Q: How does a binder grip an exposed strand, where backbone groups need hydrogen-bond partners and greasy side chains lie among charged ones? That is the problem posed by this site on an SseB protein N-terminal domain-containing protein from Mycobacteriaceae.

The target is: MKVFYSTPFGDTKDGRQKVFLLERDGVRYVPVFRSLDSMKAFYERMNRAAYMVLEGDVKTVMDTNRSIELMRSTGIVIDPCGDDPVEIPPTA

The starting design, an 88-residue minibinder, is: PSPRKLGIIINLATRFLREVMGDSRARIDVSPAADPNELNFIATTRRGRIKYFIVKISREKDGDLLARVYEVLKSGSLKKIGMVFVPN

Folding the sequences together gives this model.
């Protein structure tokens, strides 16, 4: 499955640094998106400043998370504000 | 694009390219292209390899900027490897 995503660390428009991860039951998730439009809408709600737009499949994003020590316990959530959100836990 | 927004694009693209190359200390030189909405990025890796990238900047309907980042392949073809989005 092809998705759009950004880096987890970034800035809000008011200049504050923020981690753009979602949390549920103590587990953090990287938001990824099926479309660029849904990504833009999500980060507009989060007041994110400029950001990278990356493309890849879910497997590649999971592999990237596993290669980064601080991200190894982080899952993925596809379209967290969409009609059919999908959570993938860190060990899946 | 304004000088401030151009600086934002250059900074994000530079950080991204270092990650793509796997070389956090790669030297990256940025220069304007003949097209005023294009930037040339010339990267020198630690091992002395030179890689070429092009960033093409466009303005969306609502004033947002979209900067498409391309790798220049050995064939001369451009491969899009990412984008920078700058909201208005």
């Amino acid at each position: 499955m092809k998705v759009f995503y950004s880096t987890p660390f970034g800035d809000t428009k008011d200049g504050r640094q923020k981690v753009f991860l979602l949390e549920r039951d103590g587990v953090r998730y990287v938001p990824v998106f099926r479309s660029l439009d849904s990504m833009k809408a999500f980060y507009e709600r989060m007041n994110r400043a400029a950001y990278m737009v990356l493309e890849g499949d879910v497997k590649t994003v999971m592999d990237t998370n596993r290669s980064i020590e601080l991200m190894r316990s982080t899952g993925i959530v596809i379209d967290p504000c969409g009609d059919d959100p999908v959570e993938i836990p860190p060990t899946a | 694009p304004s000088p401030r927004k151009l600086g934002i694009i250059i900074n994000l693209a530079t950080r991204f390219l270092r990650e793509v190359m796997g070389d956090s200390r790669a030297r990256i030189d940025v220069s304007p292209a003949a097209d005023p909405n294009e930037l040339n990025f010339i990267a020198t890796t630690r091992r002395g390899r030179i890689k070429y990238f092009i960033v093409k900047i466009s303005r969306e309907k609502d004033g947002d900027l979209l900067a498409r980042v391309y790798e220049v392949l050995k064939s001369g073809s451009l491969k899009k490897i990412g984008m920078v989005f700058v909201p208005n």

A: All structures and binding effects here are computed predictions, not experimental observations. Binder strand 5 pairs with the target strand, with backbone hydrogen bonds from M83 to target V53 and from F85 to target Y51. From binder helix 1, L12 rests against target A50 and Y51, and F16 against target M52 and L54. Each mutant is compared with the template, the best design so far.

Q: What do T14S and T45N do together?

A: This mutant is predicted to bind better and becomes the template. Neither position, in binder helix 1 and strand 2 respectively, touches the target steadily before or after, and binder P87 loses its contact with target K13. The contacts don't explain the gain, and neither mutation can be credited alone.

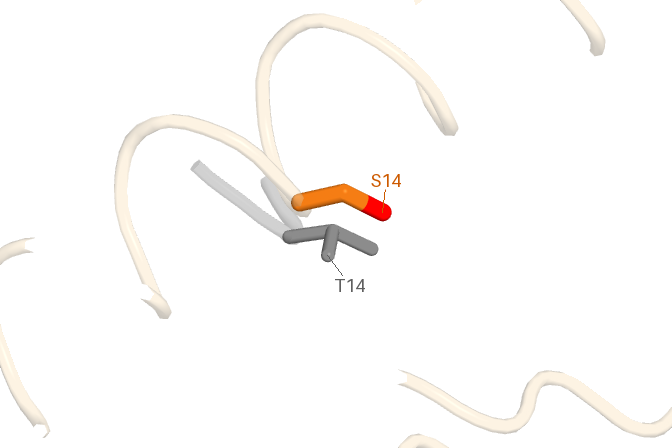
T14S has no target residue near enough to draw; close-ups show the old side chain in gray, the new one in orange and target residues in blue. Dashes in these pictures mark polar contacts in a single prediction; the text counts only contacts that most of the models share.

Q: What about F85W?

A: Predicted affinity decreases sharply. F85 lies against target K40 and Y51, but with tryptophan the binder cannot be placed reliably on the target. The larger double ring may not fit where the strands pair.

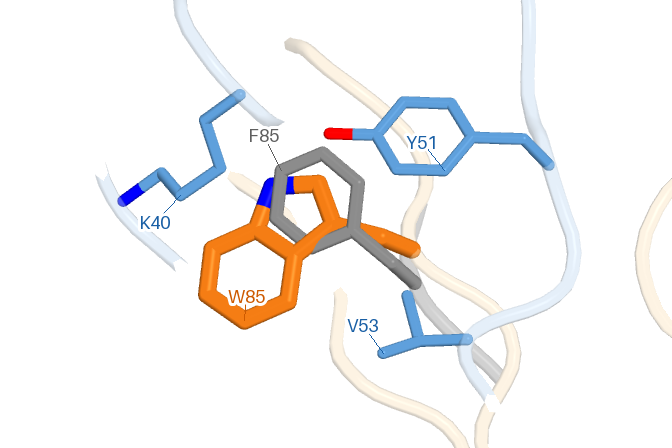
F85W is shown with target K40, Y51 and V53.

Q: And E60N, in strand 3?

A: It is predicted to improve binding and is carried forward. E60 forms a salt bridge with target K40. The neutral N60 only grazes that lysine, and binder D62 takes up the bridge from a loop. Perhaps the aspartate is the better-placed partner.

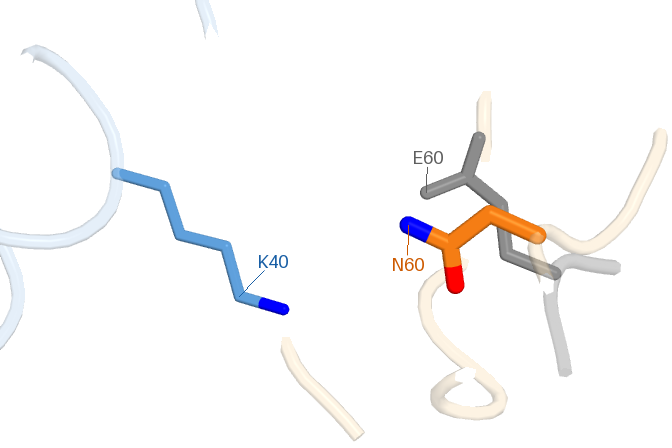
E60N appears with target K40.

Q: How does F16L fare?

A: The mutant is predicted to bind far worse. F16 covers target M52 and L54, whereas leucine yields no trustworthy model of the complex. Leucine is also hydrophobic, so the ring's reach and broad face probably matter.

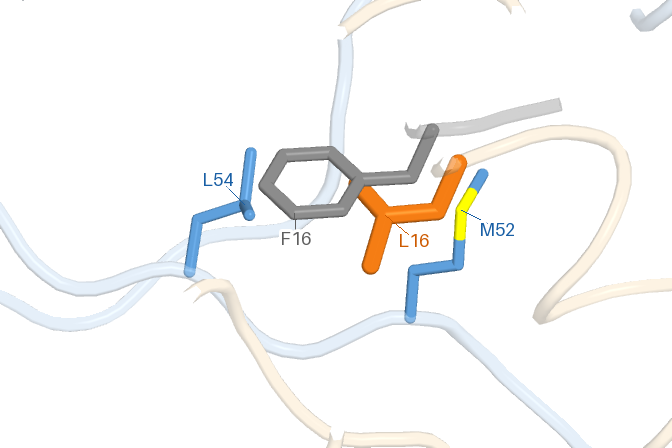
F16L is drawn with target M52 and L54.

Q: What happens with V86F, in strand 5?

A: Predicted affinity decreases greatly. Both side chains touch target A50. New contacts appear elsewhere, from binder E19, F85 and P87 to target F9, V53 and K40 respectively, but binder D62 loses its bridge to that lysine. The bulky ring may force the interface to shift.

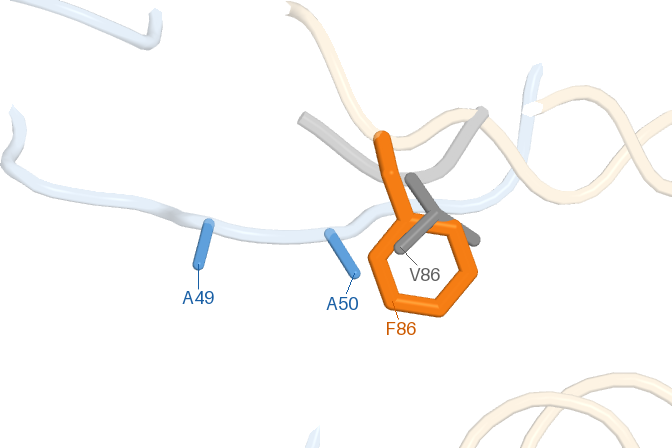
V86F is shown with target A49 and A50.

Q: What does D62N do?

A: It is predicted to impair binding severely. D62 pairs with target K40, while N62 makes no lasting target contact. Asparagine keeps roughly the same shape, which points to the negative charge as the useful feature.

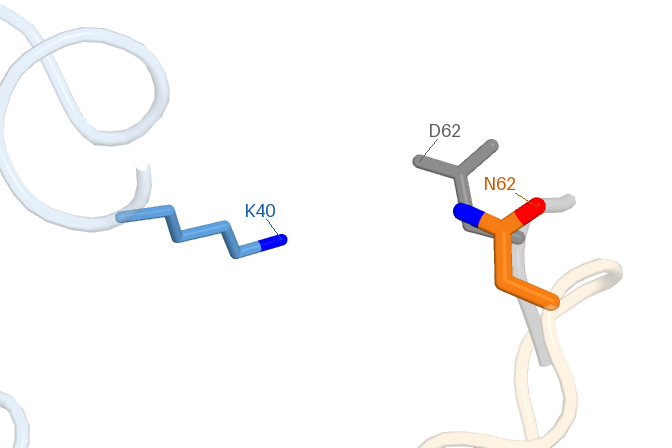
D62N is pictured with target K40.

Q: How about L12F with V84L?

A: Together they are predicted to bind much worse. Binder position 12 keeps target A50 but trades target Y51 for D11. On strand 5, V84 touches target M52, and L84 also reaches target A50 and Y51. The two larger side chains may crowd the same patch, though their effects cannot be separated.

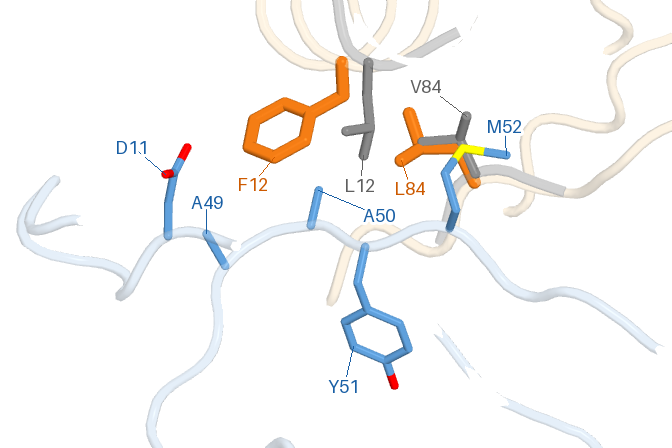
L12F and V84L appear with target D11, A49, A50, Y51 and M52.

Q: And R68P, in strand 4?

A: Predicted affinity increases, so this mutation joins the template. Neither arginine nor proline has a persistent target contact here. Proline restricts the backbone and the swap removes a positive charge, but the contacts leave the cause open.

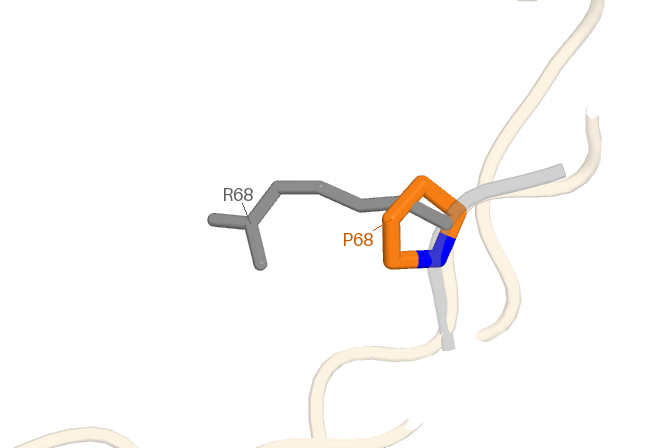
R68P is shown with no target residue close enough to draw.

Q: What comes of L12V with G82L?

A: The pair is predicted to impair binding strongly. In this template L12 nestles against target A50, Y51 and M52, while the shorter valine only brushes A50 and M52. On strand 5, L82 presses on target M52, which glycine hardly reaches. Binder M83 gains target L36, but binder V84 loses target M52, and binder R15 loses a salt bridge with target D11. A gap at one position, crowding at the other, or both could be responsible.

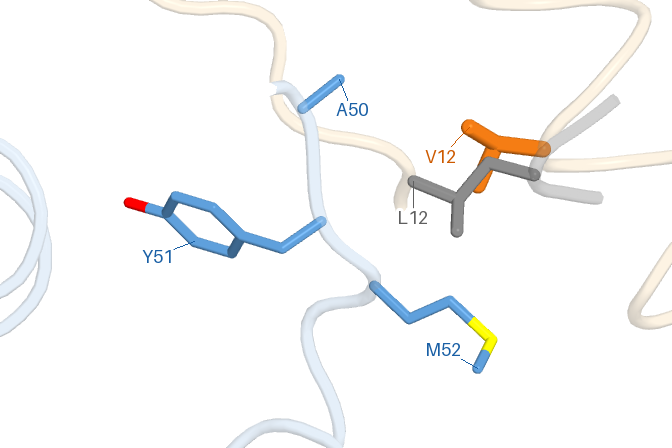
L12V is drawn with target A50, Y51 and M52.

Q: What about F16A?

A: Predicted affinity decreases steeply. The ring that meets target M52 and L54 is gone, and no dependable binding arrangement emerges. As with leucine, a smaller side chain seems unable to cover this greasy patch.

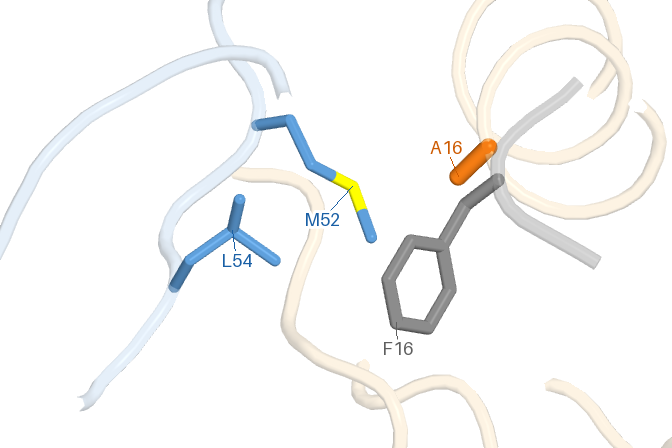
F16A appears with target M52 and L54.

Q: How do R15N and F85M fare together?

A: This mutant is predicted to bind far worse. In helix 1, the short, neutral N15 scarcely reaches target D11, the salt-bridge partner of R15. M85 keeps the backbone hydrogen bond and packing with target Y51, but touches target L36 instead of K40. Binder P87 gains target Y51, while binder L12 loses target M52 and binder V86 loses target A50. Either the missing charge or the missing ring could account for the drop.

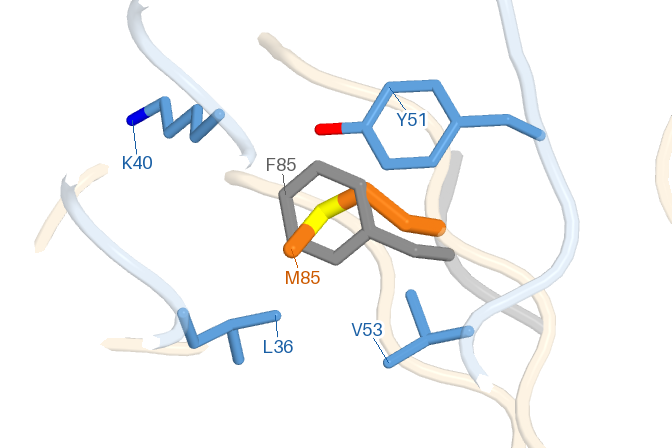
F85M is shown with target L36, K40, Y51 and V53.

Q: And D64N, in strand 4?

A: It is predicted to impair binding. In the template D64 also forms a salt bridge with target K40, whereas N64 has no stable target contact. The bridges from binder D62 to target K40 and binder K80 to target E55 vanish too, suggesting that this charge helps seat the wider interface.

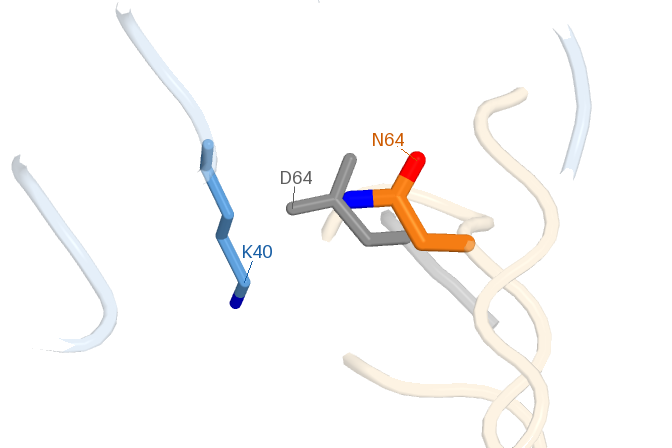
D64N is drawn with target K40.

Q: What do D29Y and P87R do as a pair?

A: Predicted affinity decreases greatly. D29, in strand 1, has no regular target contact, and the loop residue P87 skims target A49, A50 and Y51. The mutant's position on the target is too uncertain to read contacts from, and neither mutation can be singled out.

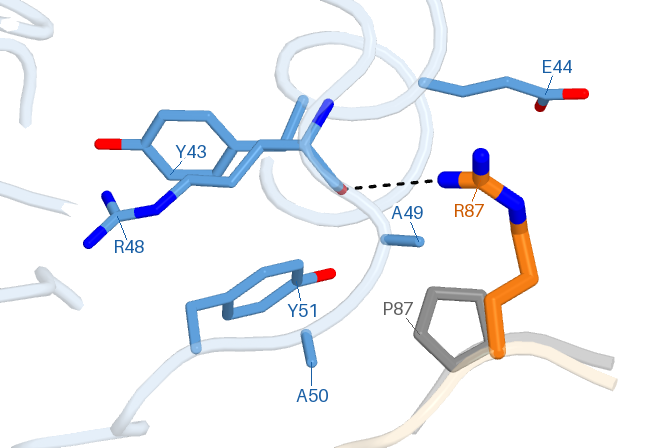
P87R appears with target Y43, E44, R48, A49, A50 and Y51.

Q: What about P87V alone?

A: The mutant is predicted to bind worse. Where proline makes only glancing contact, valine packs against target A49 and forms a backbone hydrogen bond with it. Binder L12, however, loses target M52. The new bond may not repay that loss, or the loss of proline's rigidity.

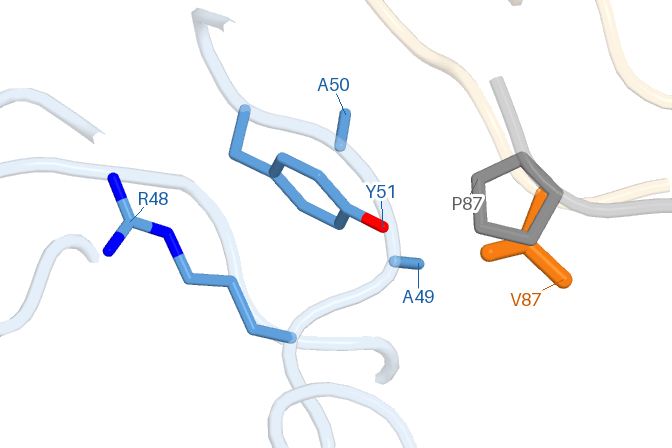
P87V is pictured with target R48, A49, A50 and Y51.

Q: How does F85Y compare?

A: Predicted affinity decreases. Tyrosine retains phenylalanine's packing with target K40 and Y51 and its backbone hydrogen bond, yet binder D62 and D64 both lose their bridges to target K40. The added hydroxyl may disturb the lysine's position.

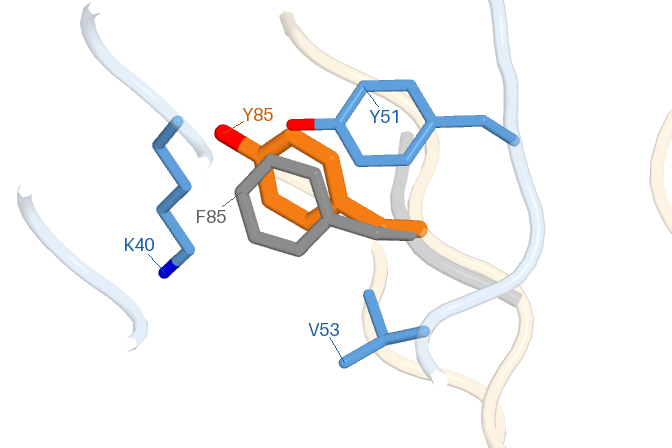
F85Y is shown with target K40, Y51 and V53.

Q: And F85E?

A: It is predicted to impair binding severely. Glutamate replaces ring packing on target K40 with a salt bridge, and keeps the backbone bond and packing with target Y51. Binder P87 gains contact with that tyrosine, while binder K80 loses target E55. A charge pair apparently cannot stand in for the nonpolar ring.

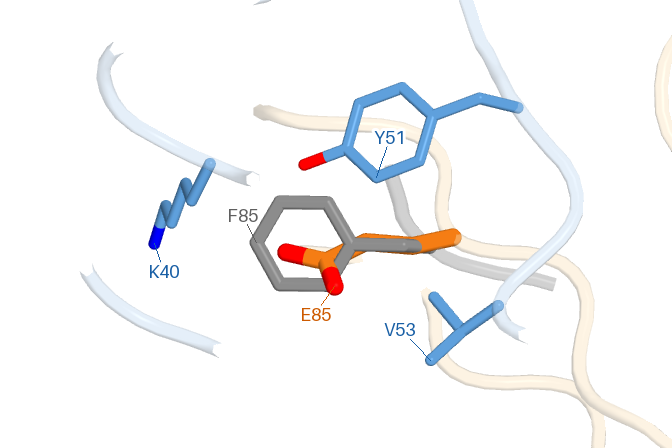
F85E is drawn with target K40, Y51 and V53.

Q: What does I81L do, in strand 5?

A: Predicted affinity is essentially unchanged, and the template stays. Both side chains only graze target L54, so moving the branch point probably matters little.

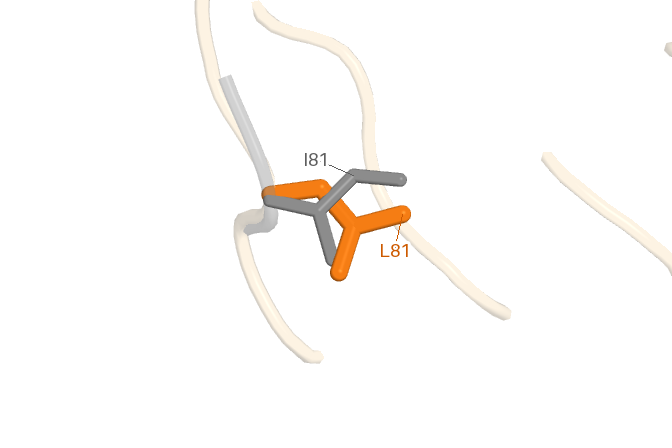
I81L appears with no target residue near enough to draw.

Q: Which design is best overall?

A: The one carrying T14S, T45N, E60N and R68P is predicted to bind far better than the start, with a confidently modelled interface.

Its sequence is: PSPRKLGIIINLASRFLREVMGDSRARIDVSPAADPNELNFIATNRRGRIKYFIVKISRNKDGDLLAPVYEVLKSGSLKKIGMVFVPN

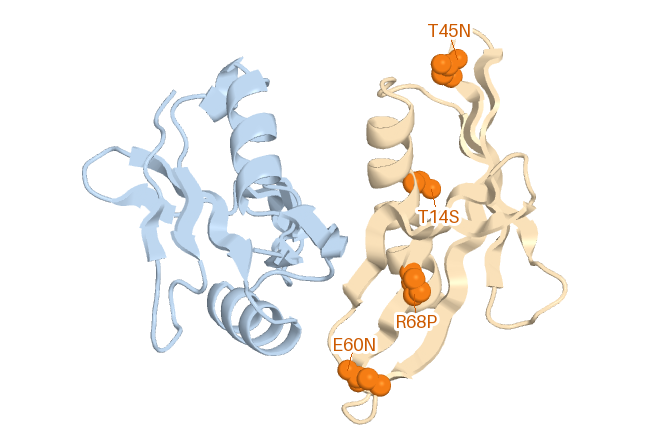
The whole final complex shows the target in pale blue and the binder in pale orange, with side chains that differ from the start as orange spheres.

Q: What does this target want from a binder?

A: The predictions favor a strand that pairs through M83 and F85 with the backbone of target V53 and Y51. Around it they favor closely fitted hydrophobic side chains: binder L12, V84 and V86 over target A50 to M52, and F16 over target M52 and L54. At binder position 85, phenylalanine outranks every replacement tried, although methionine is seen only alongside another mutation.

They also favor complementary charges, with binder D62 and D64 facing target K40, binder R15 facing target D11 and binder K80 facing target E55. Placement seems to count, since neutral asparagine is preferred to glutamate at binder position 60. In the binder, the predictions argue against shrinking F16, putting a bulky ring at 86, making 85 larger or more polar, replacing P87, or neutralizing D62 or D64.